The target was a HIT (histidine triad) domain-containing protein.

Target sequence: MIGCPFCEILQNKSREIIWEDGLSFAIRDAYPISPGHTLIIPKRHVDSFWDCTQDEKMSLISGADWIKEDLQISFPSVDGWNLGVNVGAAAGQSVFHVHLHVVPRFEGDVEDPTGGVRGSMPGEANYHSA

Its site combined an N-terminal helix and loop, neighbouring strands and a more distant helix. The binder was an antibody Fv, numbered sequentially along each chain.

Starting design: VH: EVQLVQSGAEVKKPGESLKISCKGSGYRFSRRSIGWVRQMPGKGLEWMGMIYAYNSDTYYSEKFKVQVTISADKSISTAYLQWSSLKASDTAMYYCARSNPDLQSALDYWGQGTLVTVSS VL: DIVMTQTPLSLSVTPGQPASISCRSSQSLLLEGFPDPLHWYLQKPGQSPQLLIYEVSNRYSGVPDRFSGSGSGTDFTLKISRVEAEDVGVYYCMQDYQIPRTFGQGTKVEIK

Backbone model:
Amino acid sequence: MIGCPFCEILQNKSREIIWEDGLSFAIRDAYPISPGHTLIIPKRHVDSFWDCTQDEKMSLISGADWIKEDLQISFPSVDGWNLGVNVGAAAGQSVFHVHLHVVPRFEGDVEDPTGGVRGSMPGEANYHSA
Amino acid sequence: EVQLVQSGAEVKKPGESLKISCKGSGYRFSRRSIGWVRQMPGKGLEWMGMIYAYNSDTYYSEKFKVQVTISADKSISTAYLQWSSLKASDTAMYYCARSNPDLQSALDYWGQGTLVTVSS
Amino acid sequence: DIVMTQTPLSLSVTPGQPASISCRSSQSLLLEGFPDPLHWYLQKPGQSPQLLIYEVSNRYSGVPDRFSGSGSGTDFTLKISRVEAEDVGVYYCMQDYQIPRTFGQGTKVEIK
């Protein structure tokens, strides 16, 4: 797809491909929020995770497994993980080519990690206020 | 400590074969690509090609594509640059360098260089 | 192939004075959502090249803050705010946008 950075990366090798299989590939995020923050991306240009084939979804998860093992060796101090896909502009998707985030987490990397994914809604992460 | 150690200087005659090596240590060799860079006497740097160590896929500058072969042996953490028939014009310094995906594929560590001299 | 053109090819600098090196690519290196894949290397006399700046403006570990990079698309600049004797050598820009990767011709920096 012309104008898509992920298609361009795959075609031109504009970034190091860390891992790939027949359906997807992995690269480091351009602006990592943690050491080793990685994107797993289907080779086919598809805008929405809901439009991925079953095989593509399985390939993305297989890529995440491979990357998790690689990162545990490269960064033995990794303490946790966030995995996610932003689907749609309302959820913050800015490149309309599916990419699965693999985000290594380290104790103390934020003051209060409570809520995890809930923090995608600012002020909603802490669920202990009753 | 990350290191790339190259094989020693070579003095060869035209028509001879040659295989020079680049051994990586202090990192997961199979998880990083290796590039080869030529520097002719008194000249600048020329990118020759690269190998992805995880699957051995190779990519070449068109100028070098039929001149050399790039390969790797992951079991001994070593990349190779090989000529089947050297020419006097192959006289140069040859560097290997590691790409770093955490630095967006920049070449962060370089070997010490292998001087290849080809003369009759 | 993407041609990288450096100017000047040679630069003679009084110690403590600034230096500026230009690098121009024959086509845009823009990659939406990513920094431009443009790197700078220094080769000191008798040594292997060493990484100086990656992705336009990021200093590699151990590189003094007198080195800075800027630019986008086709035009890039490396600046040394105060040249020191240890900065002598040949500076190369390199594009990583496509295969083949290509270097600029090099800029030789000397102290006068």
């Amino acid at each position: 797809m012309i104008g898509c950075p992920f298609c361009e990366i795959l075609q031109n090798k504009s970034r190091e491909i860390i891992w790939e299989d027949g359906l997807s590939f992995a690269i480091r995020d351009a602006y990592p929020i943690s050491p080793g923050h990685t994107l797993i991306i289907p080779k086919r240009h598809v805008d929405s995770f809901w439009d991925c084939t079953q095989d593509e979804k399985m390939s993305l998860i297989s890529g995440a497994d491979w990357i998790k093992e690689d990162l545990q060796i490269s960064f033995p101090s990794v303490d946790g993980w966030n995995l996610g896909v932003n689907v749609g502009a309302a959820a913050g998707q800015s490149v309309f080519h599916v990419h699965l985030h693999v985000v290594p987490r380290f104790e103390g990397d934020v003051e209060d990690p409570t809520g995890g994914v809930r923090g995608s809604m600012p002020g909603e992460a802490n669920y202990h206020s009753a | 400590e990350v290191q790339l150690v190259q094989s020693g200087a070579e003095v060869k005659k035209p028509g001879e074969s040659l295989k020079i090596s680049c051994k990586g240590s202090g990192y997961r060799f199979s998880r990083r690509s290796i590039g080869w860079v030529r520097q002719m006497p008194g000249k600048g740097l020329e990118w020759m090609g690269m190998i992805y160590a995880y699957n051995s896929d190779t990519y070449y500058s068109e100028k070098f594509k039929v001149q050399v072969t790039i390969s790797a042996d992951k079991s001994i953490s070593t990349a190779y640059l090989q000529w089947s028939s050297l020419k006097a014009s192959d006289t140069a310094m040859y560097y290997c360098a590691r790409s770093n995906p955490d630095l967006q594929s920049a070449l962060d560590y370089w070997g010490q260089g292998t001087l290849v001299t080809v003369s009759s | 192939d993407i041609v990288m053109t450096q100017t000047p090819l040679s630069l003679s600098v009084t110690p403590g004075q600034p230096a500026s090196i230009s690098c121009r690519s024959s086509q845009s290196l823009l990659l939406e959502g990513f920094p431009d894949p443009l790197h700078w290397y220094l080769q000191k006399p008798g040594q292997s090249p060493q990484l100086l700046i990656y992705e336009v403006s990021n200093r590699y570990s151990g590189v003094p803050d007198r080195f800075s990079g800027s630019g986008s698309g086709t035009d890039f600049t490396l600046k040394i705010s105060r040249v020191e004797a240890e900065d002598v050598g040949v500076y190369y820009c390199m594009q990583d946008y496509q295969i083949p990767r290509t270097f600029g011709q090099g800029t030789k920096v000397e102290i006068k």

The light chain covered target Pro5 through Arg15 and reached Ile27, Ala30 and Tyr31. The heavy chain met target Lys13, Arg15 through Glu20, Arg28 and the helix bearing Trp66 and Asp70. All structures and binding changes were computed rather than measured. Each variant was compared with the reference, the best design up to that point.

## Heavy-chain Q104D

Heavy-chain Gln104, in CDR-H3, lay against target Arg15 and hydrogen-bonded to it. The short version for Q104D: no predicted change in binding. Aspartate formed a salt bridge with the same arginine, perhaps trading one adequate polar contact for another. The starting design remained the reference.

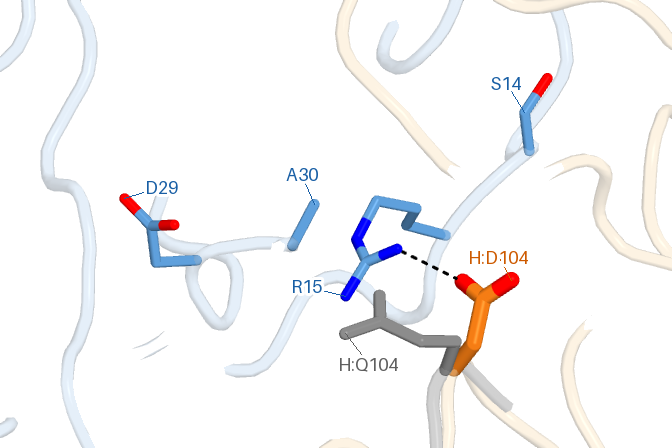
Heavy-chain Q104D beside target Arg15 and Asp29, with the old side chain gray, the new one orange and target residues blue. Dashes in these pictures mark polar contacts in a single prediction; only those that persist from model to model count as bonds in the text.

## Light-chain L30N

Light-chain Leu30, in CDR-L1, only grazed target Glu8. In the L30N variant, modelled binding was as strong as in the reference. Asparagine found no lasting partner, suggesting a peripheral position, and was not kept.

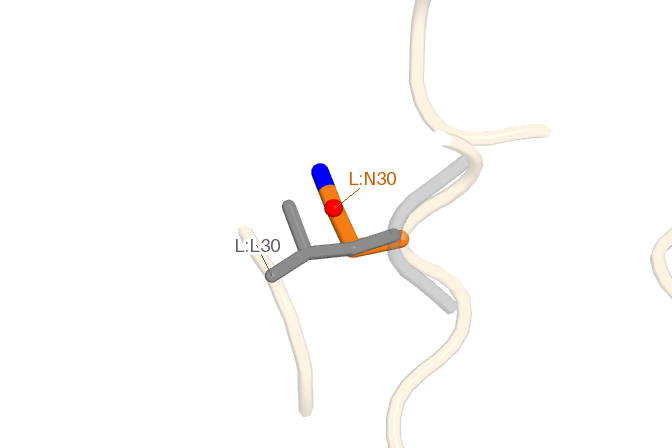
Light-chain L30N, with no target residue near enough to draw.

## Heavy-chain R31E/N100Y

Heavy-chain Arg31, in CDR-H1, rested on target Trp66 and formed a salt bridge with Asp70, while CDR-H3 Asn100 brushed target Glu16. Set against the reference, R31E/N100Y was a weaker predicted binder and was dropped. The tyrosine remained marginal, and the glutamate put negative charge beside target Asp70. Repulsion was the likely cause, although neither substitution was tested alone.

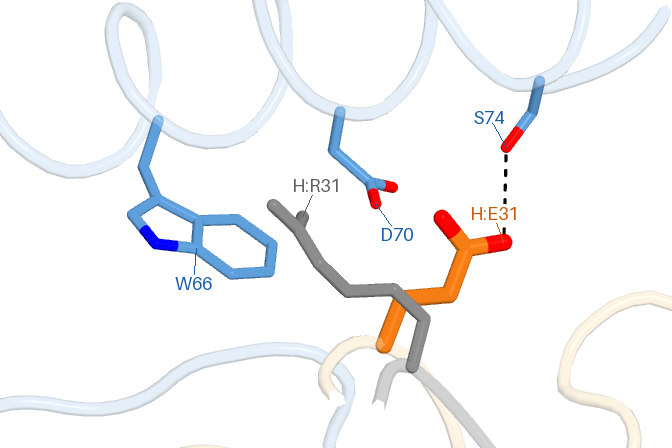
Heavy-chain R31E with target Trp66, Asp70 and Ser74.

## Heavy-chain Y54W/light-chain D96Q

Heavy-chain Tyr54, in CDR-H2, lay against target Trp19 and Glu20. Light-chain Asp96, in CDR-L3, skimmed target Lys13 and Ser14. Carrying Y54W/D96Q, the modelled complex appeared more stable than the reference, and both substitutions were carried forward.

Tryptophan additionally reached target Ile18, while the glutamine stayed marginal. Heavy-chain Arg31 gained a salt bridge to target Glu69, and heavy-chain Arg32 engaged target Asp70 and Ser74, though backbone hydrogen bonds were lost elsewhere. The larger ring may have seated the heavy chain better, but its effect could not be separated from removing the aspartate's charge.

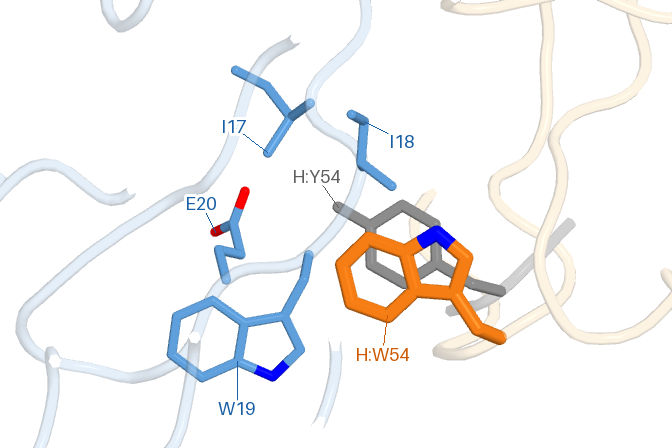
Heavy-chain Y54W with target Ile17 through Glu20.

## Light-chain Q98S

Light-chain Gln98, in CDR-L3, leaned on target Asn12. Predicted affinity after Q98S was unchanged, so glutamine stayed. The shorter serine scarcely reached that asparagine, implying that the contact contributed little.

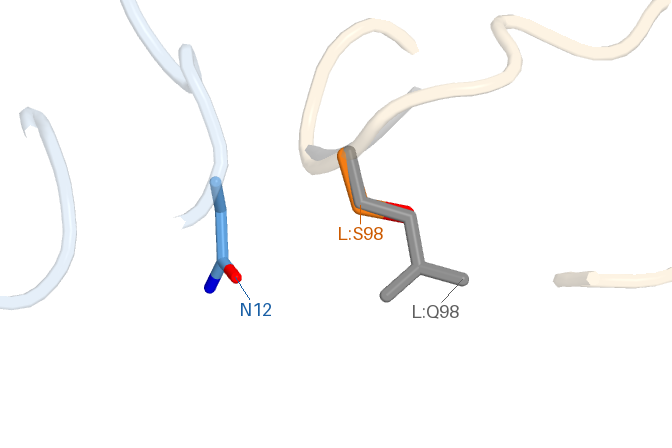
Light-chain Q98S beside target Asn12.

## Light-chain L31Y/Y97N

Light-chain Leu31, in CDR-L1, sat against target Pro5, Glu8 and Ile9, and CDR-L3 Tyr97 covered and hydrogen-bonded to the same glutamate. The short version for L31Y/Y97N: worse predicted binding, and the pair was discarded.

The new tyrosine lost target Ile9, the asparagine lost target Glu8, and light-chain Phe34 slipped from target Arg15 and Ile27. Extra bulk may have displaced CDR-L1, the asparagine may have been too short, or both.

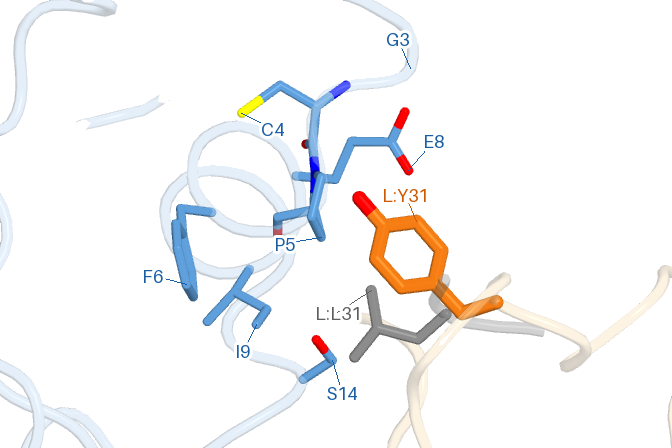
Light-chain L31Y with target Pro5, Glu8 and Ile9.

## Light-chain F34A/Q96T

Light-chain Phe34, in CDR-L1, nestled among target Pro5, Phe6, Ile9, Arg15, Ile27 and Ala30. Light-chain Gln96 just reached target Lys13 and Ser14. Set against the reference, F34A/Q96T was a far weaker predicted binder and was rejected.

The complex could not be modelled reliably, so its contacts were unknown. Removing the ring from a largely hydrophobic pocket was the plausible cause, though the threonine could have contributed.

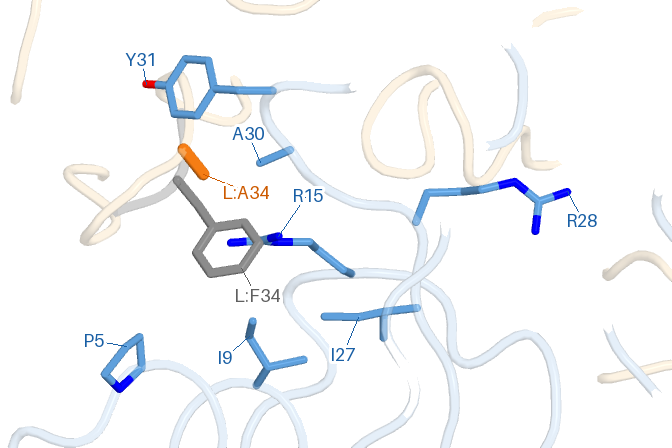
Light-chain F34A among target Pro5, Ile9, Arg15, Ile27 and Ala30.

## Heavy-chain S105G

Heavy-chain Ser105, in CDR-H3, touched target Glu16 and hydrogen-bonded to its backbone. Carrying S105G, the predicted complex appeared more stable, and this variant became the reference.

Glycine gave up that bond, so the local contacts did not explain the gain. Light-chain Leu31 and Arg101 settled against target Arg15 and Lys13, respectively, while heavy-chain Pro101 left target Arg28. A smaller, more flexible residue may have let the surrounding loops adjust.

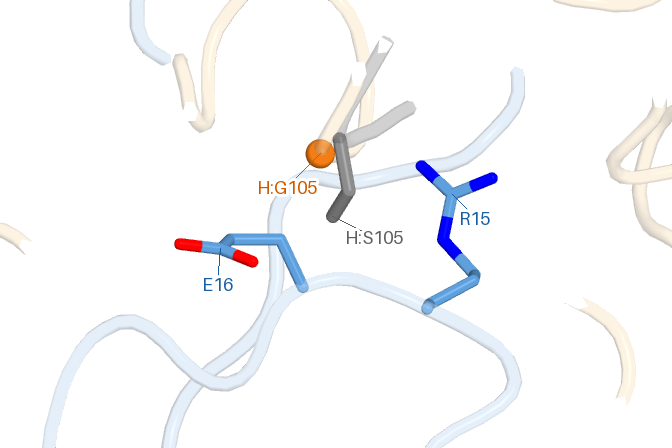
Heavy-chain S105G beside target Arg15 and Glu16.

## Heavy-chain S33R

Heavy-chain Ser33, in CDR-H1, hydrogen-bonded to target Glu16. Computed affinity after S33R improved, and the substitution joined the reference.

Arginine formed a salt bridge with target Glu16 and a hydrogen bond to the Ile17 backbone, so its charge and reach probably both helped. Nearby, heavy-chain Tyr52 engaged target Ile18 as heavy-chain Trp54 withdrew from it, and heavy-chain Arg31 gained a salt bridge to target Asp70.

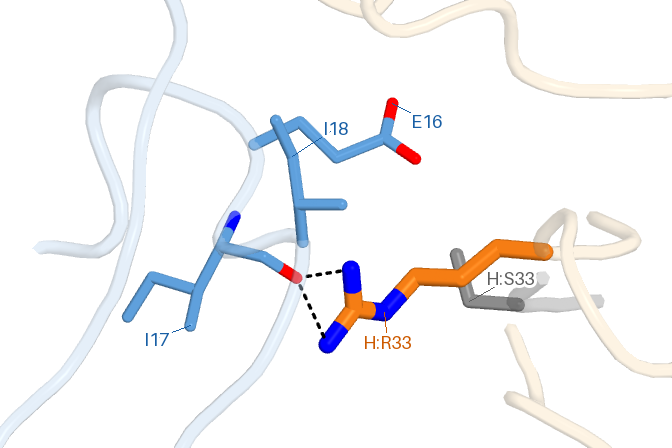
Heavy-chain S33R with target Glu16, Ile17 and Ile18.

## Heavy-chain R31K/light-chain P35G

Heavy-chain Arg31 lay on target Trp66 and paired with Asp70, while light-chain Pro35, in CDR-L1, rested against target Tyr31. In the R31K/P35G variant, predicted binding was weaker than in the reference, and neither substitution was kept.

Lysine moved the salt bridge to target Glu69, and glycine lost the contact with target Tyr31. Either the altered charge pairing or a looser loop without proline could have been responsible.

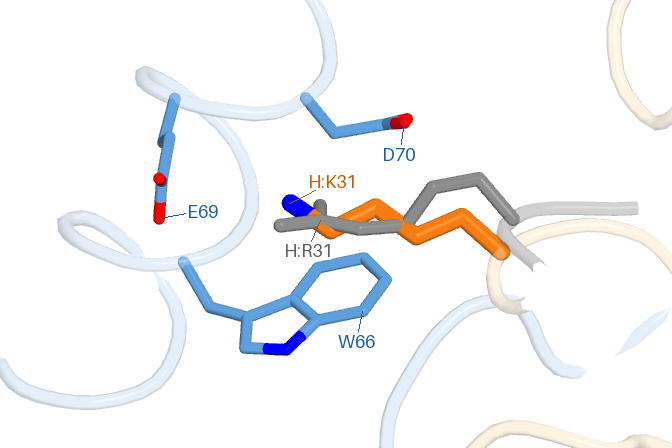
Heavy-chain R31K with target Trp66, Glu69 and Asp70.

## Heavy-chain R32H

Heavy-chain Arg32, in CDR-H1, made a salt bridge to target Asp70 and a hydrogen bond to Ser74, and sat near positively charged target Arg28. Set against the reference, R32H was an equivalent binder in the prediction and was not adopted.

Histidine held no consistent contact, but heavy-chain Arg28 took over target Asp70 and Ser74. That handover, together with reduced repulsion, probably offset the loss.

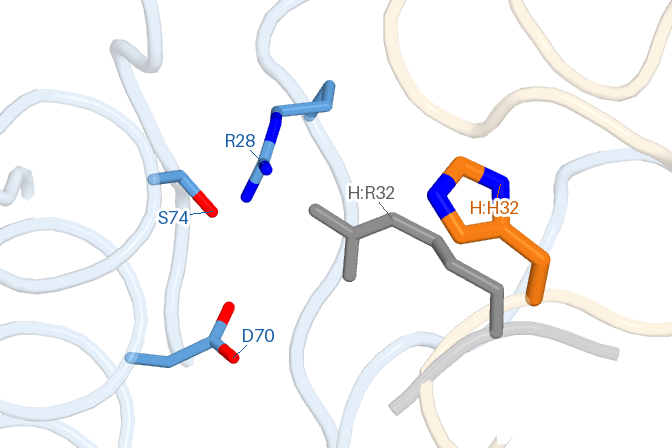
Heavy-chain R32H with target Arg28, Asp70 and Ser74.

## Light-chain Q96Y

Light-chain Gln96 made only glancing contact with target Lys13 through Glu16. Carrying Q96Y, the modelled complex appeared as stable as the reference, which was retained. Tyrosine pressed against target Ser14, Arg15 and Glu16, and light-chain Tyr97 gained hydrogen bonds. The cost of burying this polar loop may have cancelled the added contact.

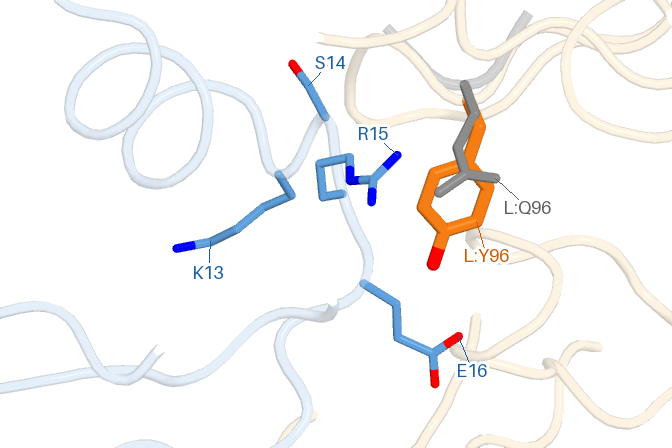
Light-chain Q96Y with target Lys13 through Glu16.

## Light-chain I99Y

Light-chain Ile99, in CDR-L3, lay along target Lys13. Expected affinity after I99Y was unchanged, and isoleucine stayed. The new tyrosine met the same lysine while heavy-chain Tyr59 lost it, suggesting that contact was merely redistributed.

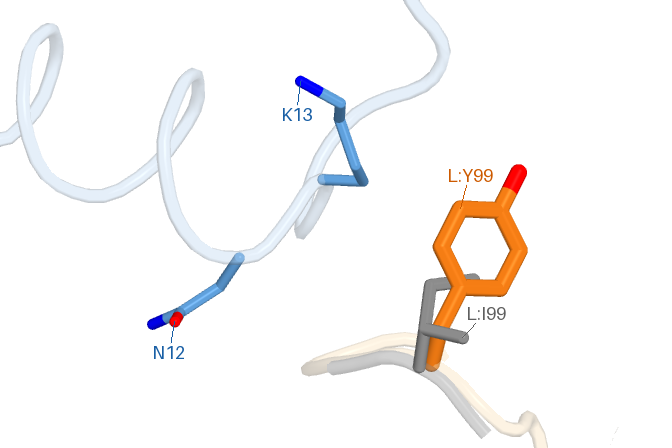
Light-chain I99Y beside target Asn12 and Lys13.

## Light-chain Q98N

In this reference, light-chain Gln98 only brushed target Asn12. The short version for Q98N: no change in computed binding, and no new reference. The replacement was equally marginal, which, like the earlier serine, suggested a position tolerant of small polar residues.

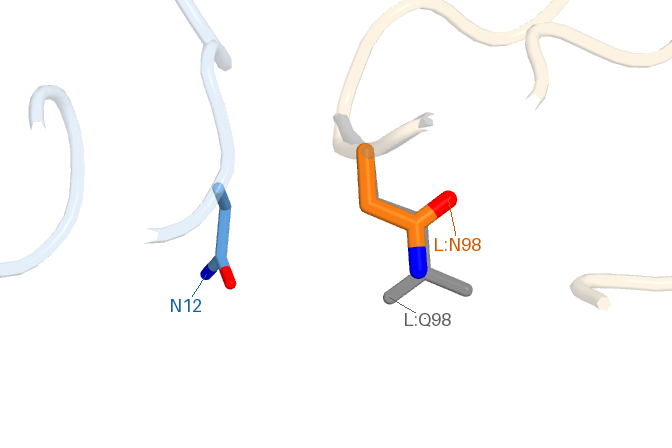
Light-chain Q98N beside target Asn12.

## Heavy-chain W54V/G105Y

Heavy-chain Trp54 rested against target Trp19 and Trp66, and heavy-chain Gly105 grazed target Glu16. In the W54V/G105Y variant, modelled binding was weaker than in the reference, so the pair was dropped.

Valine lost target Trp19 and hardly reached Trp66. Tyrosine lay against target Arg15 and Glu16 and hydrogen-bonded to the target backbone, but heavy-chain Pro101 and Gln104 and light-chain Leu31 lost packing there. Lost aromatic contact, crowding around CDR-H3, or both may have outweighed the new bonds.

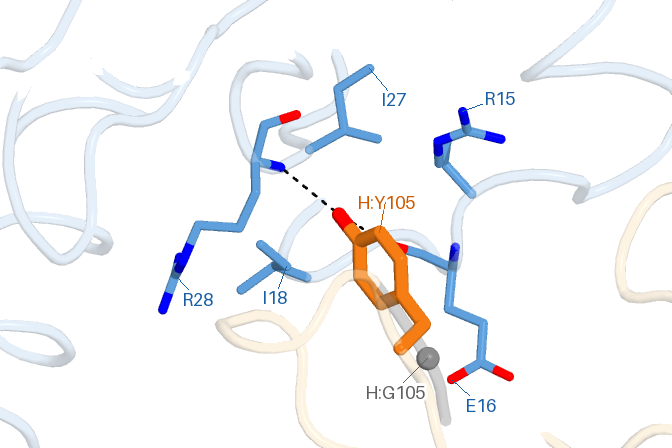
Heavy-chain G105Y with target Arg15, Glu16 and Arg28.

## Heavy-chain Y52A/light-chain F34L

Heavy-chain Tyr52, in CDR-H2, covered target Ile18 and hydrogen-bonded to its backbone. Light-chain Phe34 filled the pocket around target Phe6, Ile9 and Ile27. Set against the reference, Y52A/F34L was a far weaker predicted binder and was rejected.

Alanine made no stable contact, and leucine retained only target Ile9. Stripping aromatic rings from separate parts of the site probably explained the large loss, but their individual shares were unresolved.

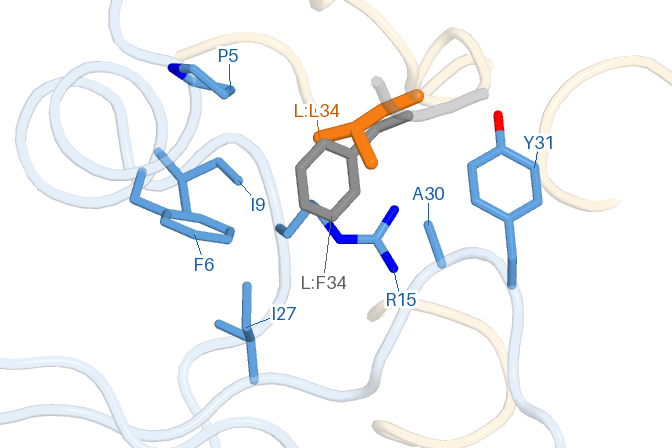
Light-chain F34L among target Pro5, Phe6, Ile9 and Ile27.

## The resulting design

The best design carried heavy-chain S33R/Y54W/S105G and light-chain D96Q. It was predicted to bind far better than the start, with a confidently modelled interface.

Final design: VH: EVQLVQSGAEVKKPGESLKISCKGSGYRFSRRRIGWVRQMPGKGLEWMGMIYAWNSDTYYSEKFKVQVTISADKSISTAYLQWSSLKASDTAMYYCARSNPDLQGALDYWGQGTLVTVSS VL: DIVMTQTPLSLSVTPGQPASISCRSSQSLLLEGFPDPLHWYLQKPGQSPQLLIYEVSNRYSGVPDRFSGSGSGTDFTLKISRVEAEDVGVYYCMQQYQIPRTFGQGTKVEIK

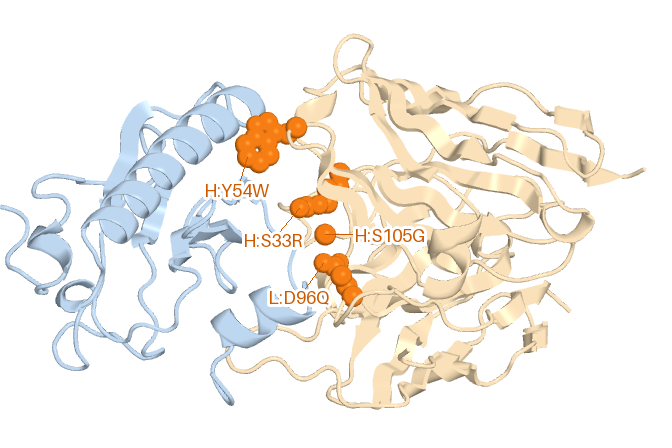
The whole final complex, with the target pale blue, the binder pale orange and side chains that differ from the start as orange spheres.

The predictions favored aromatic side chains on the target's hydrophobic patches: light-chain Phe34 in the pocket around target Phe6, Ile9 and Ile27, heavy-chain Tyr52 on target Ile18, and heavy-chain Trp54 against target Trp19 and Trp66. Both of the largest losses involved replacing light-chain Phe34, although all three positions were changed only in pairs.

They also favored arginines facing the target's acidic residues, heavy-chain Arg33 at target Glu16 and heavy-chain Arg31 at target Asp70, along with glycine at heavy-chain 105. Only heavy-chain S33R and S105G were isolated as gains. Heavy-chain positions 32 and 104 and light-chain positions 30, 96, 98 and 99 tolerated the single substitutions tried, without benefit even where contact grew.

On the evidence of paired substitutions, the predictions argued against shrinking the aromatic anchors, placing negative charge beside target Asp70, adding bulk at heavy-chain 105, or disturbing light-chain Leu31, Pro35 and Tyr97 around the hydrophobic pocket.